The starting design was an antibody Fv that lay across a loop-rich face of a cytochrome c from Sphingobacterium, touching it with both chains. All structures and outcomes here were computed, so they are predictions about binding and not laboratory measurements.

The target: MQYATNGQKIYVKHCQNCHGANGEGLGKLYPPLTDANFLNENRSKLACIVKNGMSGEIKVNNTLFNQQMPGVPELSSVDIAYVLTYVTTYFGDSKTHFKKEEIEDFLKNCK

The starting design: VH: QVQLVQSGAEVKKPGSSVKVSCKASGGTFRYLPTSWVRQAPGQGLEWMGWILPVHGKTNYAQKFQGRVIITADESSNTAYMELNSLKSEDTAVYYCAKIRYPYSPDDDEDYGGAFPIWGQGTMVTVSS VL: DIVLTQTPLSLPVSLGDQASISCRSSQSYIDYYGENTLHWYLQKPGQSPKLLIYKASNRASGVPDRFSGSGSGTDFTLKISRVEAEDLGVYFCSQTDLDLITTFGAGTKLELK

Predicted structure:
Amino acid sequence: MQYATNGQKIYVKHCQNCHGANGEGLGKLYPPLTDANFLNENRSKLACIVKNGMSGEIKVNNTLFNQQMPGVPELSSVDIAYVLTYVTTYFGDSKTHFKKEEIEDFLKNCK
Amino acid sequence: QVQLVQSGAEVKKPGSSVKVSCKASGGTFRYLPTSWVRQAPGQGLEWMGWILPVHGKTNYAQKFQGRVIITADESSNTAYMELNSLKSEDTAVYYCAKIRYPYSPDDDEDYGGAFPIWGQGTMVTVSS
Amino acid sequence: DIVLTQTPLSLPVSLGDQASISCRSSQSYIDYYGENTLHWYLQKPGQSPKLLIYKASNRASGVPDRFSGSGSGTDFTLKISRVEAEDLGVYFCSQTDLDLITTFGAGTKLELK
């Protein structure tokens, strides 16, 4: 519950303008956050994507996206844990939380 | 509420260009495209293109490729449509329009790329 | 490219009549959620278009329930159960693809007999 409330606030502030209130995305401009397979397959990369952003081609819901996503470098590891828990549980199919320590480990391996 | 206010009517000579402005208020300008649609007198609606302000990315209808330039100024939340090499058949009302999707629980409508928000239109008359 | 064919192009009615307008698309577009991206607008003389129906069957905010949309794939219908004077004007269907390219039908003029 606390993760969902805090994660939603972070989502609204930093993510919703592009990805929509329901994670629905927008055409080929902004990918949806509702592809559970993508979220699960890339779980270890999500923290880096939030912190540092993303560029290059990706495939979400069988559609190619090639738009630069800015990072949110000011988010703490706790904030990233909150927002990723929110996204993966509410838009995806995850039943588990991200932990701060887990996020810290993921962030050590950003490329 | 989101509003789009356009610049005033213009009378132009063939071969010249026109630049119509569209100022947005009450919503996000940066992260959502602004589209341009025109309508010749007594005719249907014709999509011209869009711009996404945050990246400056544009997408133009094939018919207007090479003649239309759509730009955005984030500091004033204003999009512009410039049409060059004007001909009499470019006489039309030019509209800007925006898509909308949910920003909050109270505003959770996803319009699927439809335009719930339109400017008032700008009449451009091309005559000698 | 995409072609939207509206029929009829002119629809004379009496107030209180039921009206039905067809839009046929040369291609179907489906969003990520399996919903059609076919929309309907009303344009009254001297006004900007006003969104009536989005994604085939959803009424936009403030649109009376006498308006309904239906259809899927390439065949779509707008119905008005009881035409009122304020409903007169030109109806356009439109379709939006994943590149956010919008196509409009030629329009159907709803007018008094």
């Amino acid at each position: 519950m606390q993760y969902a409330t805090n994660g939603q606030k972070i989502y609204v502030k930093h993510c919703q303008n592009c990805h929509g209130a329901n994670g629905e995305g927008l055409g080929k401009l902004y990918p949806p956050l509702t592809d559970a397979n993508f979220l699960n397959e890339n779980r270890s990369k999500l923290a880096c994507i939030v912190k540092n952003g993303m560029s290059g081609e990706i495939k979400v819901n069988n559609t190619l996206f090639n738009q630069q996503m800015p990072g949110v470098p000011e988010l703490s590891s706790v904030d990233i844990a909150y927002v990723l828990t929110y996204v993966t549980t509410y838009f995806g199919d995850s039943k588990t939380h991200f932990k701060k320590e887990e996020i810290e480990d993921f962030l050590k391996n950003c490329k | 509420q989101v509003q789009l206010v356009q610049s005033g009517a213009e009378v132009k000579k063939p071969g010249s260009s026109v630049k119509v402005s569209c100022k947005a208020s009450g919503g996000t300008f940066r992260y959502l495209p602004t589209s341009w649609v025109r309508q010749a007198p007594g005719q249907g609606l014709e999509w011209m293109g869009w711009i996404l302000p945050v990246h400056g990315k544009t997408n133009y209808a094939q018919k207007f490729q090479g003649r239309v330039i759509i730009t955005a100024d984030e500091s004033s939340n204003t999009a512009y449509m410039e049409l060059n090499s004007l001909k009499s058949e470019d006489t039309a009302v030019y509209y800007c329009a925006k898509i909308r999707y949910p920003y909050s629980p109270d505003d959770d409508e996803d319009y699927g790329g439809a335009f719930p928000i339109w400017g008032q239109g700008t009449m451009v008359t091309v005559s000698s | 490219d995409i072609v939207l064919t509206q029929t009829p192009l002119s629809l004379p009615v009496s107030l209180g009549d039921q009206a039905s307008i067809s839009c046929r698309s040369s291609q179907s577009y489906i969003d990520y959620y399996g919903e059609n991206t076919l929309h309907w607008y009303l344009q009254k003389p001297g006004q900007s278009p006003k969104l009536l129906i989005y994604k085939a069957s959803n009424r936009a905010s403030g649109v009376p329930d006498r308006f309904s949309g239906s259809g899927s794939g390439t065949d779509f219908t707008l119905k008005i159960s009881r035409v009122e004077a304020e409903d007169l004007g030109v109806y356009f269907c439109s379709q939006t693809d994943l590149d956010l390219i919008t196509t409009f039908g030629a329009g159907t003029k709803l007018e008094l007999k």

Residues are numbered sequentially along each chain, not by an antibody scheme. The target's Leu26 and Leu29 formed a hydrophobic patch, covered by heavy-chain Pro33, Trp50, Leu52 and Ile99 and light-chain Leu100. Nearby, heavy-chain Tyr31 and Tyr101 rested against the target's Cys18, light-chain Tyr32 lay on its Pro32 and Phe65, and light-chain Asp99 formed a salt bridge with its Lys28.

The first mutant combined heavy-chain Y101R and D106G, both in CDR-H3, and gave a predicted gain. Tyr101 had packed against the target's Cys18 and Gly20 and hydrogen-bonded to the Cys18 backbone. Arginine kept that bond, added another to the backbone of Gly25 and formed a salt bridge with Glu24. Gly106 made a backbone hydrogen bond to the target's Asn22, where the aspartate had found no lasting partner. Adding a positive charge and removing a negative one probably suited this acidic spot, though their shares could not be separated. Both substitutions were carried forward.

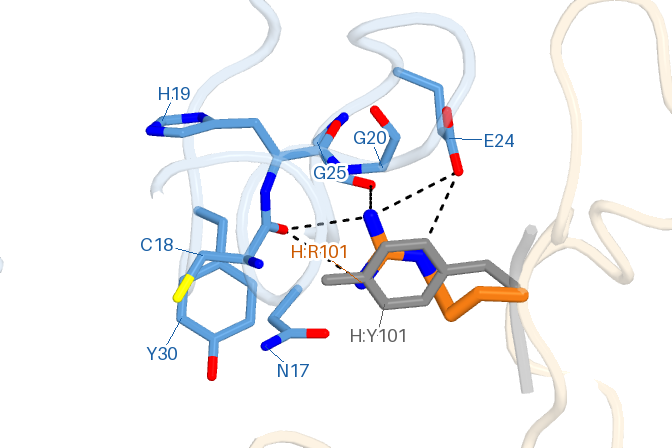
Heavy-chain Y101R, with the old side chain in gray, the new one in orange, and target residues including Cys18, Glu24 and Gly25 in blue. In every panel, a dashed line is a polar contact in that particular model; only those that persist from model to model count as bonds in the text.

Heavy-chain Y31H and K57I, together with light-chain D99P, scored far below the best design so far. In CDR-H1, His31 still touched the target's Asn17 but lacked the tyrosine's packing on Cys18 and backbone bond to Tyr30. In CDR-H2, Ile57 could not replace the lysine's hydrogen bond to the target's Gln67, and in CDR-L3, Pro99 met Lys28 without a salt bridge. Cover of both target leucines also thinned. With so much changed, no single cause stood out.

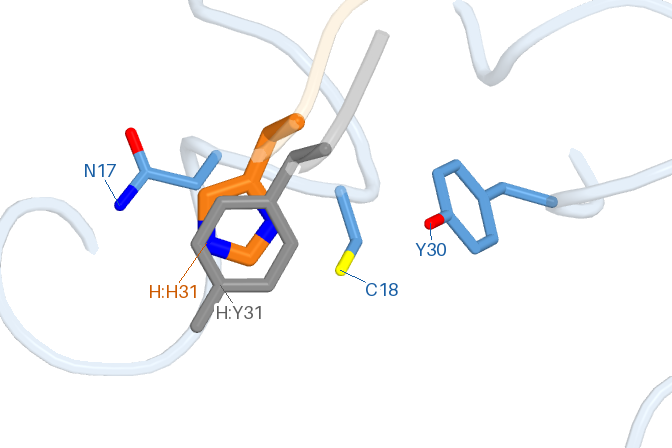
Heavy-chain Y31H beside the target's Asn17, Cys18 and Tyr30.

With heavy-chain P33S, S104G and D110S, the design was much less likely to bind, by the model. The original residues had only grazed the target, Pro33 at Leu26, Ser104 at Ala21 and Asn22, and Asp110 at Glu24. The mutant could not be placed reliably, leaving no new contacts to compare. Losing a proline and gaining a glycine may have loosened the loops.

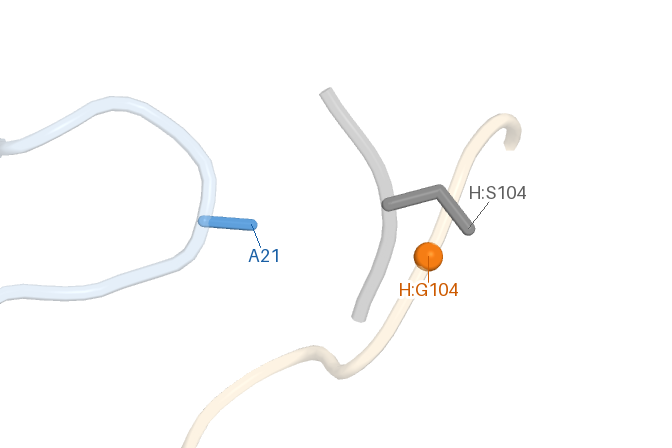
Heavy-chain S104G near the target's Ala21.

Pairing heavy-chain H55G with light-chain D99M brought a large predicted loss. His55, in CDR-H2, had brushed the target's Gln67 and Gln68, and glycine lost even that. Met99 lay against the target's Lys28 but had no charge to pair with it. Heavy-chain Leu52 also shifted from the target's Leu29 to Tyr30, so the glycine may have disturbed its whole loop.

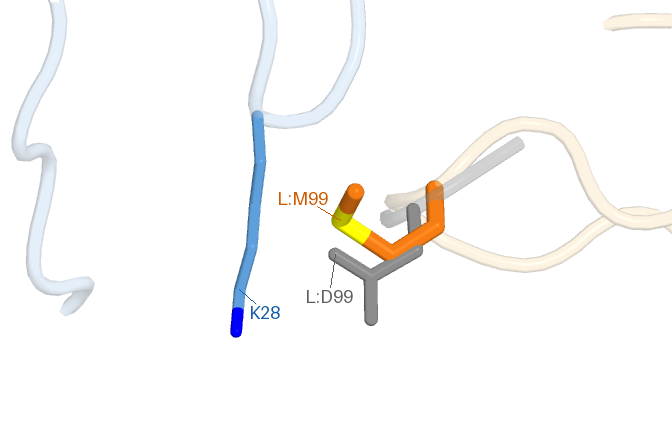
Light-chain D99M beside the target's Lys28.

The modelled interaction got stronger with heavy-chain H55Y and light-chain Y32H. The larger ring of Tyr55 packed on the target's Tyr30 and Gln67 and hydrogen-bonded to the Gln68 backbone, while neighboring Leu52 gained contact with Tyr30. In CDR-L1, His32 did what the tyrosine had done, bonding to the target's Gly27 backbone and lying against Pro32, Thr63 and Phe65. The new contacts suggested position 55 as the source of the gain, though it was not tested alone. Both substitutions were kept.

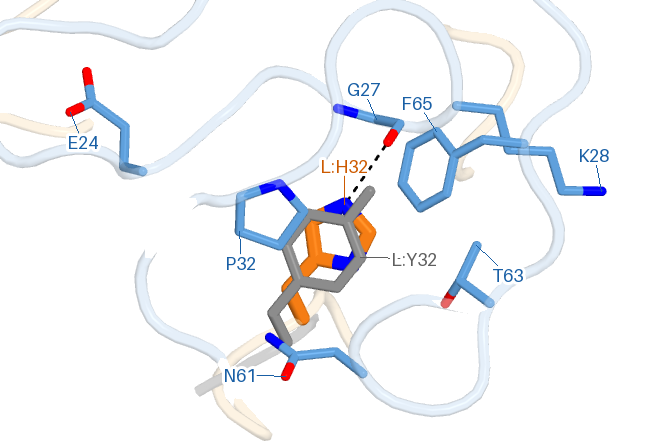
Light-chain Y32H among target residues including Gly27, Pro32, Thr63 and Phe65.

Next came heavy-chain V54M, S104K and G113Y, which scored above the best design so far. Val54 had scarcely reached the target's Tyr30, whereas the longer methionine settled against Cys18, Tyr30 and Pro70. In CDR-H3, Tyr113 packed on the target's Leu26 and bonded to the Gly27 backbone, where glycine had offered nothing. Lys104 stayed as peripheral as the serine. Backbone hydrogen bonds came and went elsewhere, and Tyr55 lost its packing on the target's Tyr30. Covering more nonpolar surface plausibly helped, and all three substitutions were carried forward.

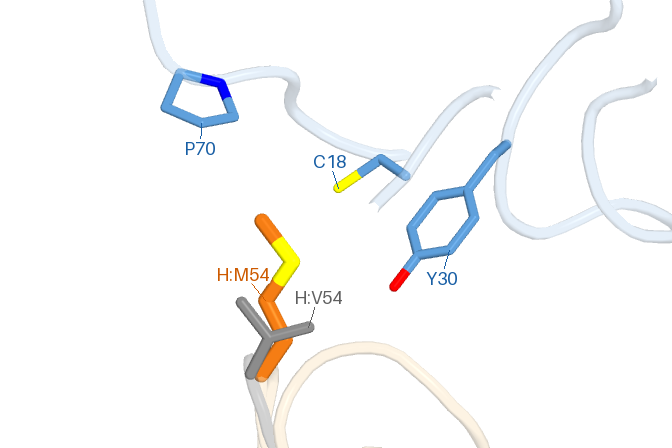
Heavy-chain V54M with the target's Cys18, Tyr30 and Pro70.

Heavy-chain M54I and P116A were predicted to be harmless, with no gain to justify keeping them. Ile54 gave up the methionine's packing and only skimmed the target's Tyr30, while position 116 made no stable contact with either side chain. Apparently the methionine's contacts were dispensable, which hinted that the preceding gain owed more to Tyr113.

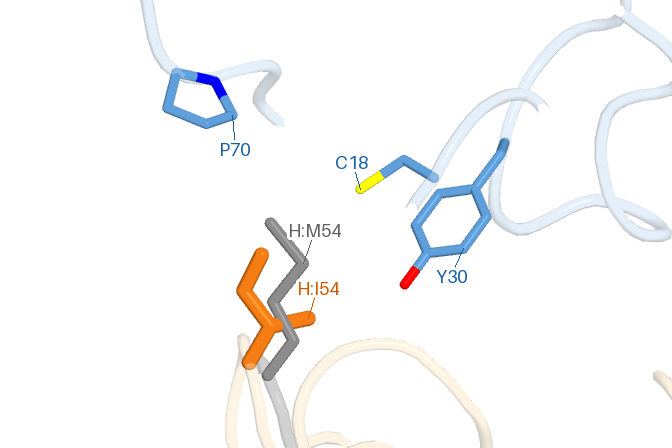
Heavy-chain M54I with the target's Cys18, Tyr30 and Pro70.

Under heavy-chain W50V and P102Y, the modelled interaction got much weaker. Trp50, in CDR-H2, had covered the target's Leu29, and the small valine fell short of it. Pro102 had lain lightly against the target's Ala21, Asn22 and Glu24, but the tyrosine found no stable contact, and adjacent Tyr103 lost its backbone bond to the target's Gln16. A gap over the leucine, a reshaped CDR-H3 or both could have been responsible.

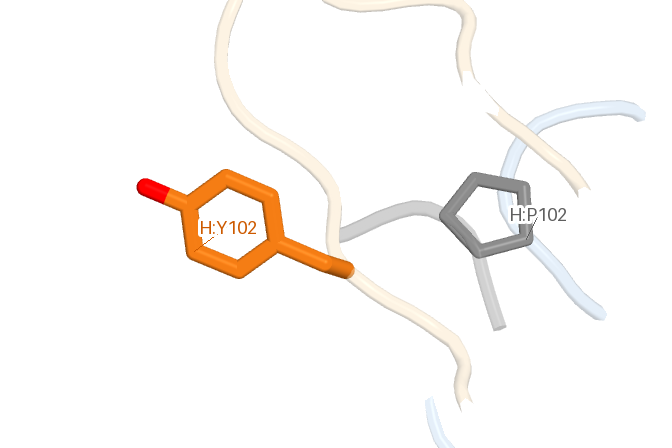
Heavy-chain P102Y, with the earlier binder overlaid on the new pose and no target residue near enough to be drawn.

Heavy-chain Y55F with light-chain T102V scored level with the best design so far and was not retained. Without a hydroxyl, Phe55 lost the bond to the target's Gln68 backbone, but it packed on Tyr30 and Gln67. Light-chain position 102 had no lasting target contact before or after. At heavy-chain position 55, the ring seemed to matter more than the hydrogen bond.

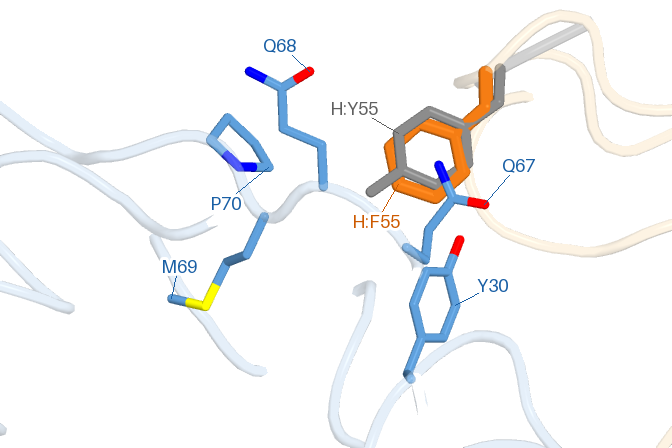
Heavy-chain Y55F among target residues including Tyr30, Gln67 and Gln68.

The prediction was also about unchanged with heavy-chain Y31F and P33T, which were set aside. Phe31 reproduced the tyrosine's packing on the target's Asn17 and Cys18 and its backbone bond to Tyr30, so the hydroxyl appeared unnecessary. Thr33 brushed the target's Leu29 where proline had brushed Leu26. Proline itself was evidently not required there.

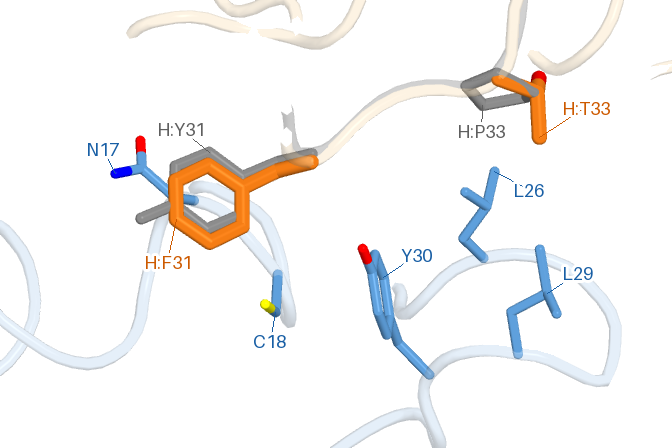
Heavy-chain Y31F and P33T near the target's Asn17, Cys18, Leu26, Leu29 and Tyr30.

Light-chain Y33K and D99G produced neither a predicted gain nor a loss, and the best design so far stood. Tyr33, in CDR-L1, had packed on the target's Glu24 and bonded to the backbones of Asn22 and Glu24. Lysine hardly met Glu24, despite its opposite charge. Gly99 gave up both the packing and the salt bridge with the target's Lys28. That bridge therefore looked optional, and its removal alone was unlikely to explain the predicted losses in the mutants carrying D99P and D99M.

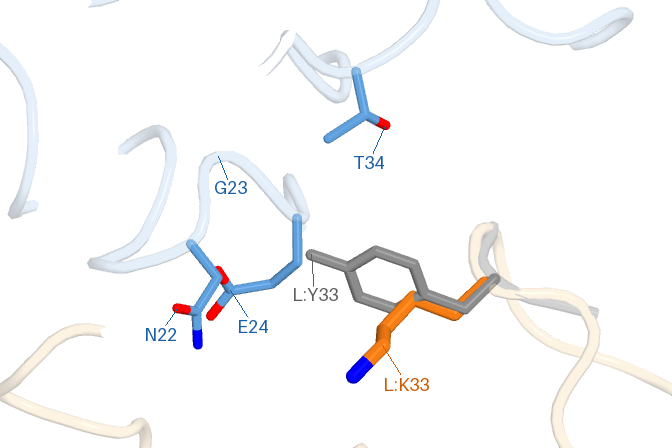
Light-chain Y33K near the target's Asn22, Gly23, Glu24 and Thr34.

Two CDR-H3 substitutions, heavy-chain I99M and Y103N, left the modelled interaction about as strong and were not adopted. Methionine covered the target's Leu26 as isoleucine had, one hydrophobic side chain standing in for another. Asn103 kept the hydrogen bond to the target's Gln16, understandably, since it came from the binder's backbone.

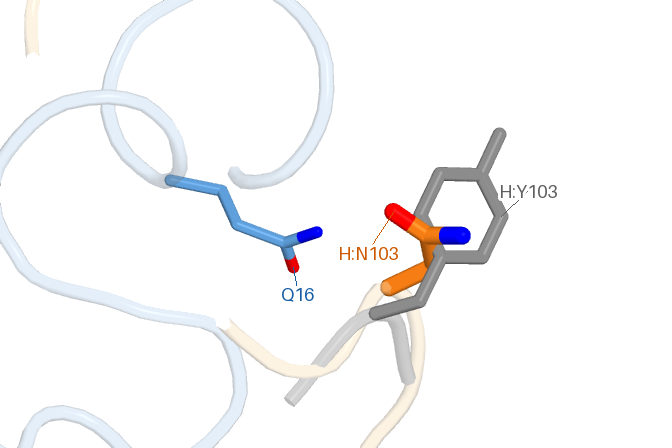
Heavy-chain Y103N beside the target's Gln16.

Heavy-chain L32H and Y103F with light-chain L100G were predicted to be harmful. Heavy-chain position 32 stayed marginal, grazing the target's Asn17 instead of Leu26, and Phe103 preserved the backbone bond to Gln16. The clearest change was in CDR-L3, where Gly100 abandoned the leucine's packing on the target's Leu26 and Leu29. Heavy-chain Lys57 also left Leu29, and Tyr113 lost its bond to the target's Gly27. Uncovering the hydrophobic patch was the likeliest explanation.

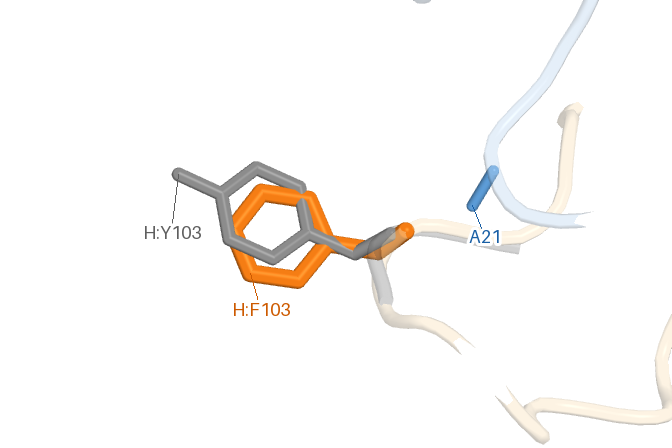
Heavy-chain Y103F near the target's Ala21.

The mutant with heavy-chain R101S and P102L was less likely to bind, by the model. Serine lost the arginine's salt bridge to the target's Glu24 and its bonds to the Cys18 and Gly25 backbones, and Leu102 lost the proline's light contacts. Heavy-chain Arg100 picked up a bond to the target's Cys18, apparently without making up the difference. This supported a role for Arg101, although replacing the proline may also have altered the loop.

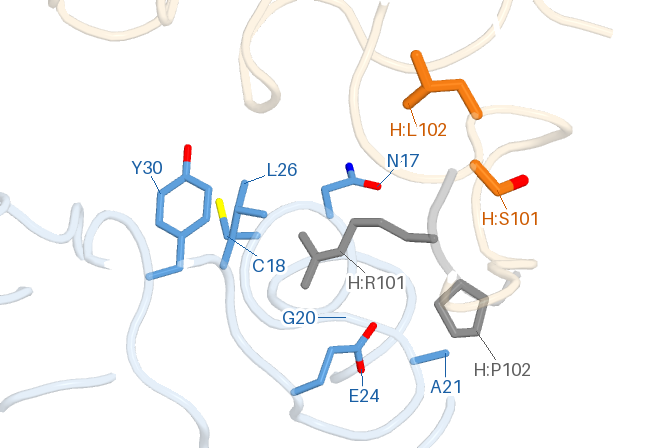
Heavy-chain R101S and P102L, with target residues including Cys18, Gly20, Ala21 and Glu24.

Heavy-chain M54F with light-chain H32S and L100Y gave a large predicted loss. Phe54 and Tyr100 touched the same target residues as their predecessors. Ser32, however, lost the histidine's packing on the target's Pro32, Thr63 and Phe65, along with hydrogen bonds to Gly27 and Asn61. Heavy-chain Trp50 and Lys57 also came away from the target's Leu29, and Lys57 from Gln67. The missing ring may have been costly, and the bulkier replacements may have crowded their neighbors.

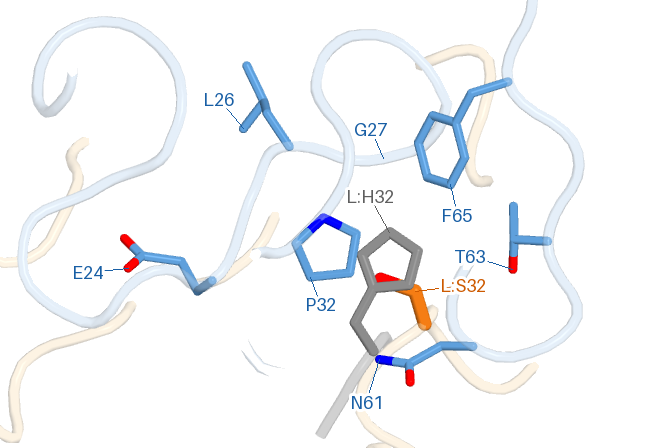
Light-chain H32S among target residues including Gly27, Pro32, Asn61, Thr63 and Phe65.

The best design overall carried heavy-chain V54M, H55Y, Y101R, S104K, D106G and G113Y and light-chain Y32H. It scored far above the starting design, and its interface was predicted with confidence.

Its sequence: VH: QVQLVQSGAEVKKPGSSVKVSCKASGGTFRYLPTSWVRQAPGQGLEWMGWILPMYGKTNYAQKFQGRVIITADESSNTAYMELNSLKSEDTAVYYCAKIRRPYKPGDDEDYGYAFPIWGQGTMVTVSS VL: DIVLTQTPLSLPVSLGDQASISCRSSQSYIDHYGENTLHWYLQKPGQSPKLLIYKASNRASGVPDRFSGSGSGTDFTLKISRVEAEDLGVYFCSQTDLDLITTFGAGTKLELK

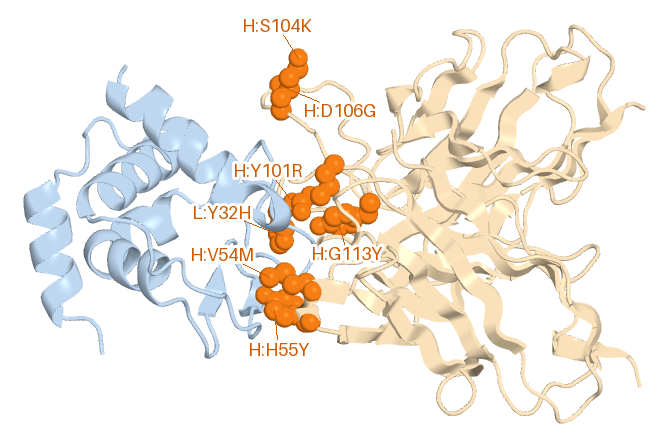
The final complex, with the target in pale blue, the binder in pale orange and the side chains that differ from the start as orange spheres.

Taken together, the predictions favored thorough hydrophobic cover of the target's Leu26 and Leu29, supplied by heavy-chain Trp50, Leu52, Tyr113 and isoleucine or methionine at 99, with light-chain Leu100. They favored heavy-chain Arg101, whose long, positive side chain reached the target's Glu24 and nearby backbone, alongside Gly106. Rings suited the surrounding sites: tyrosine or phenylalanine at heavy-chain 31 against the target's Asn17 and Cys18, either of those at heavy-chain 55 against Gln67, and histidine or tyrosine at light-chain 32 against Pro32 and Phe65. Heavy-chain 54 and 103 and light-chain 33 tolerated some change, and the salt bridge to the target's Lys28 appeared optional.

Because substitutions always came in groups, the cautions are inferences. The predictions argued against small side chains at heavy-chain 50, 55 and 101 or light-chain 32 and 100, against replacing heavy-chain Pro102, and against assuming that a bulkier residue would improve a site that was already well filled.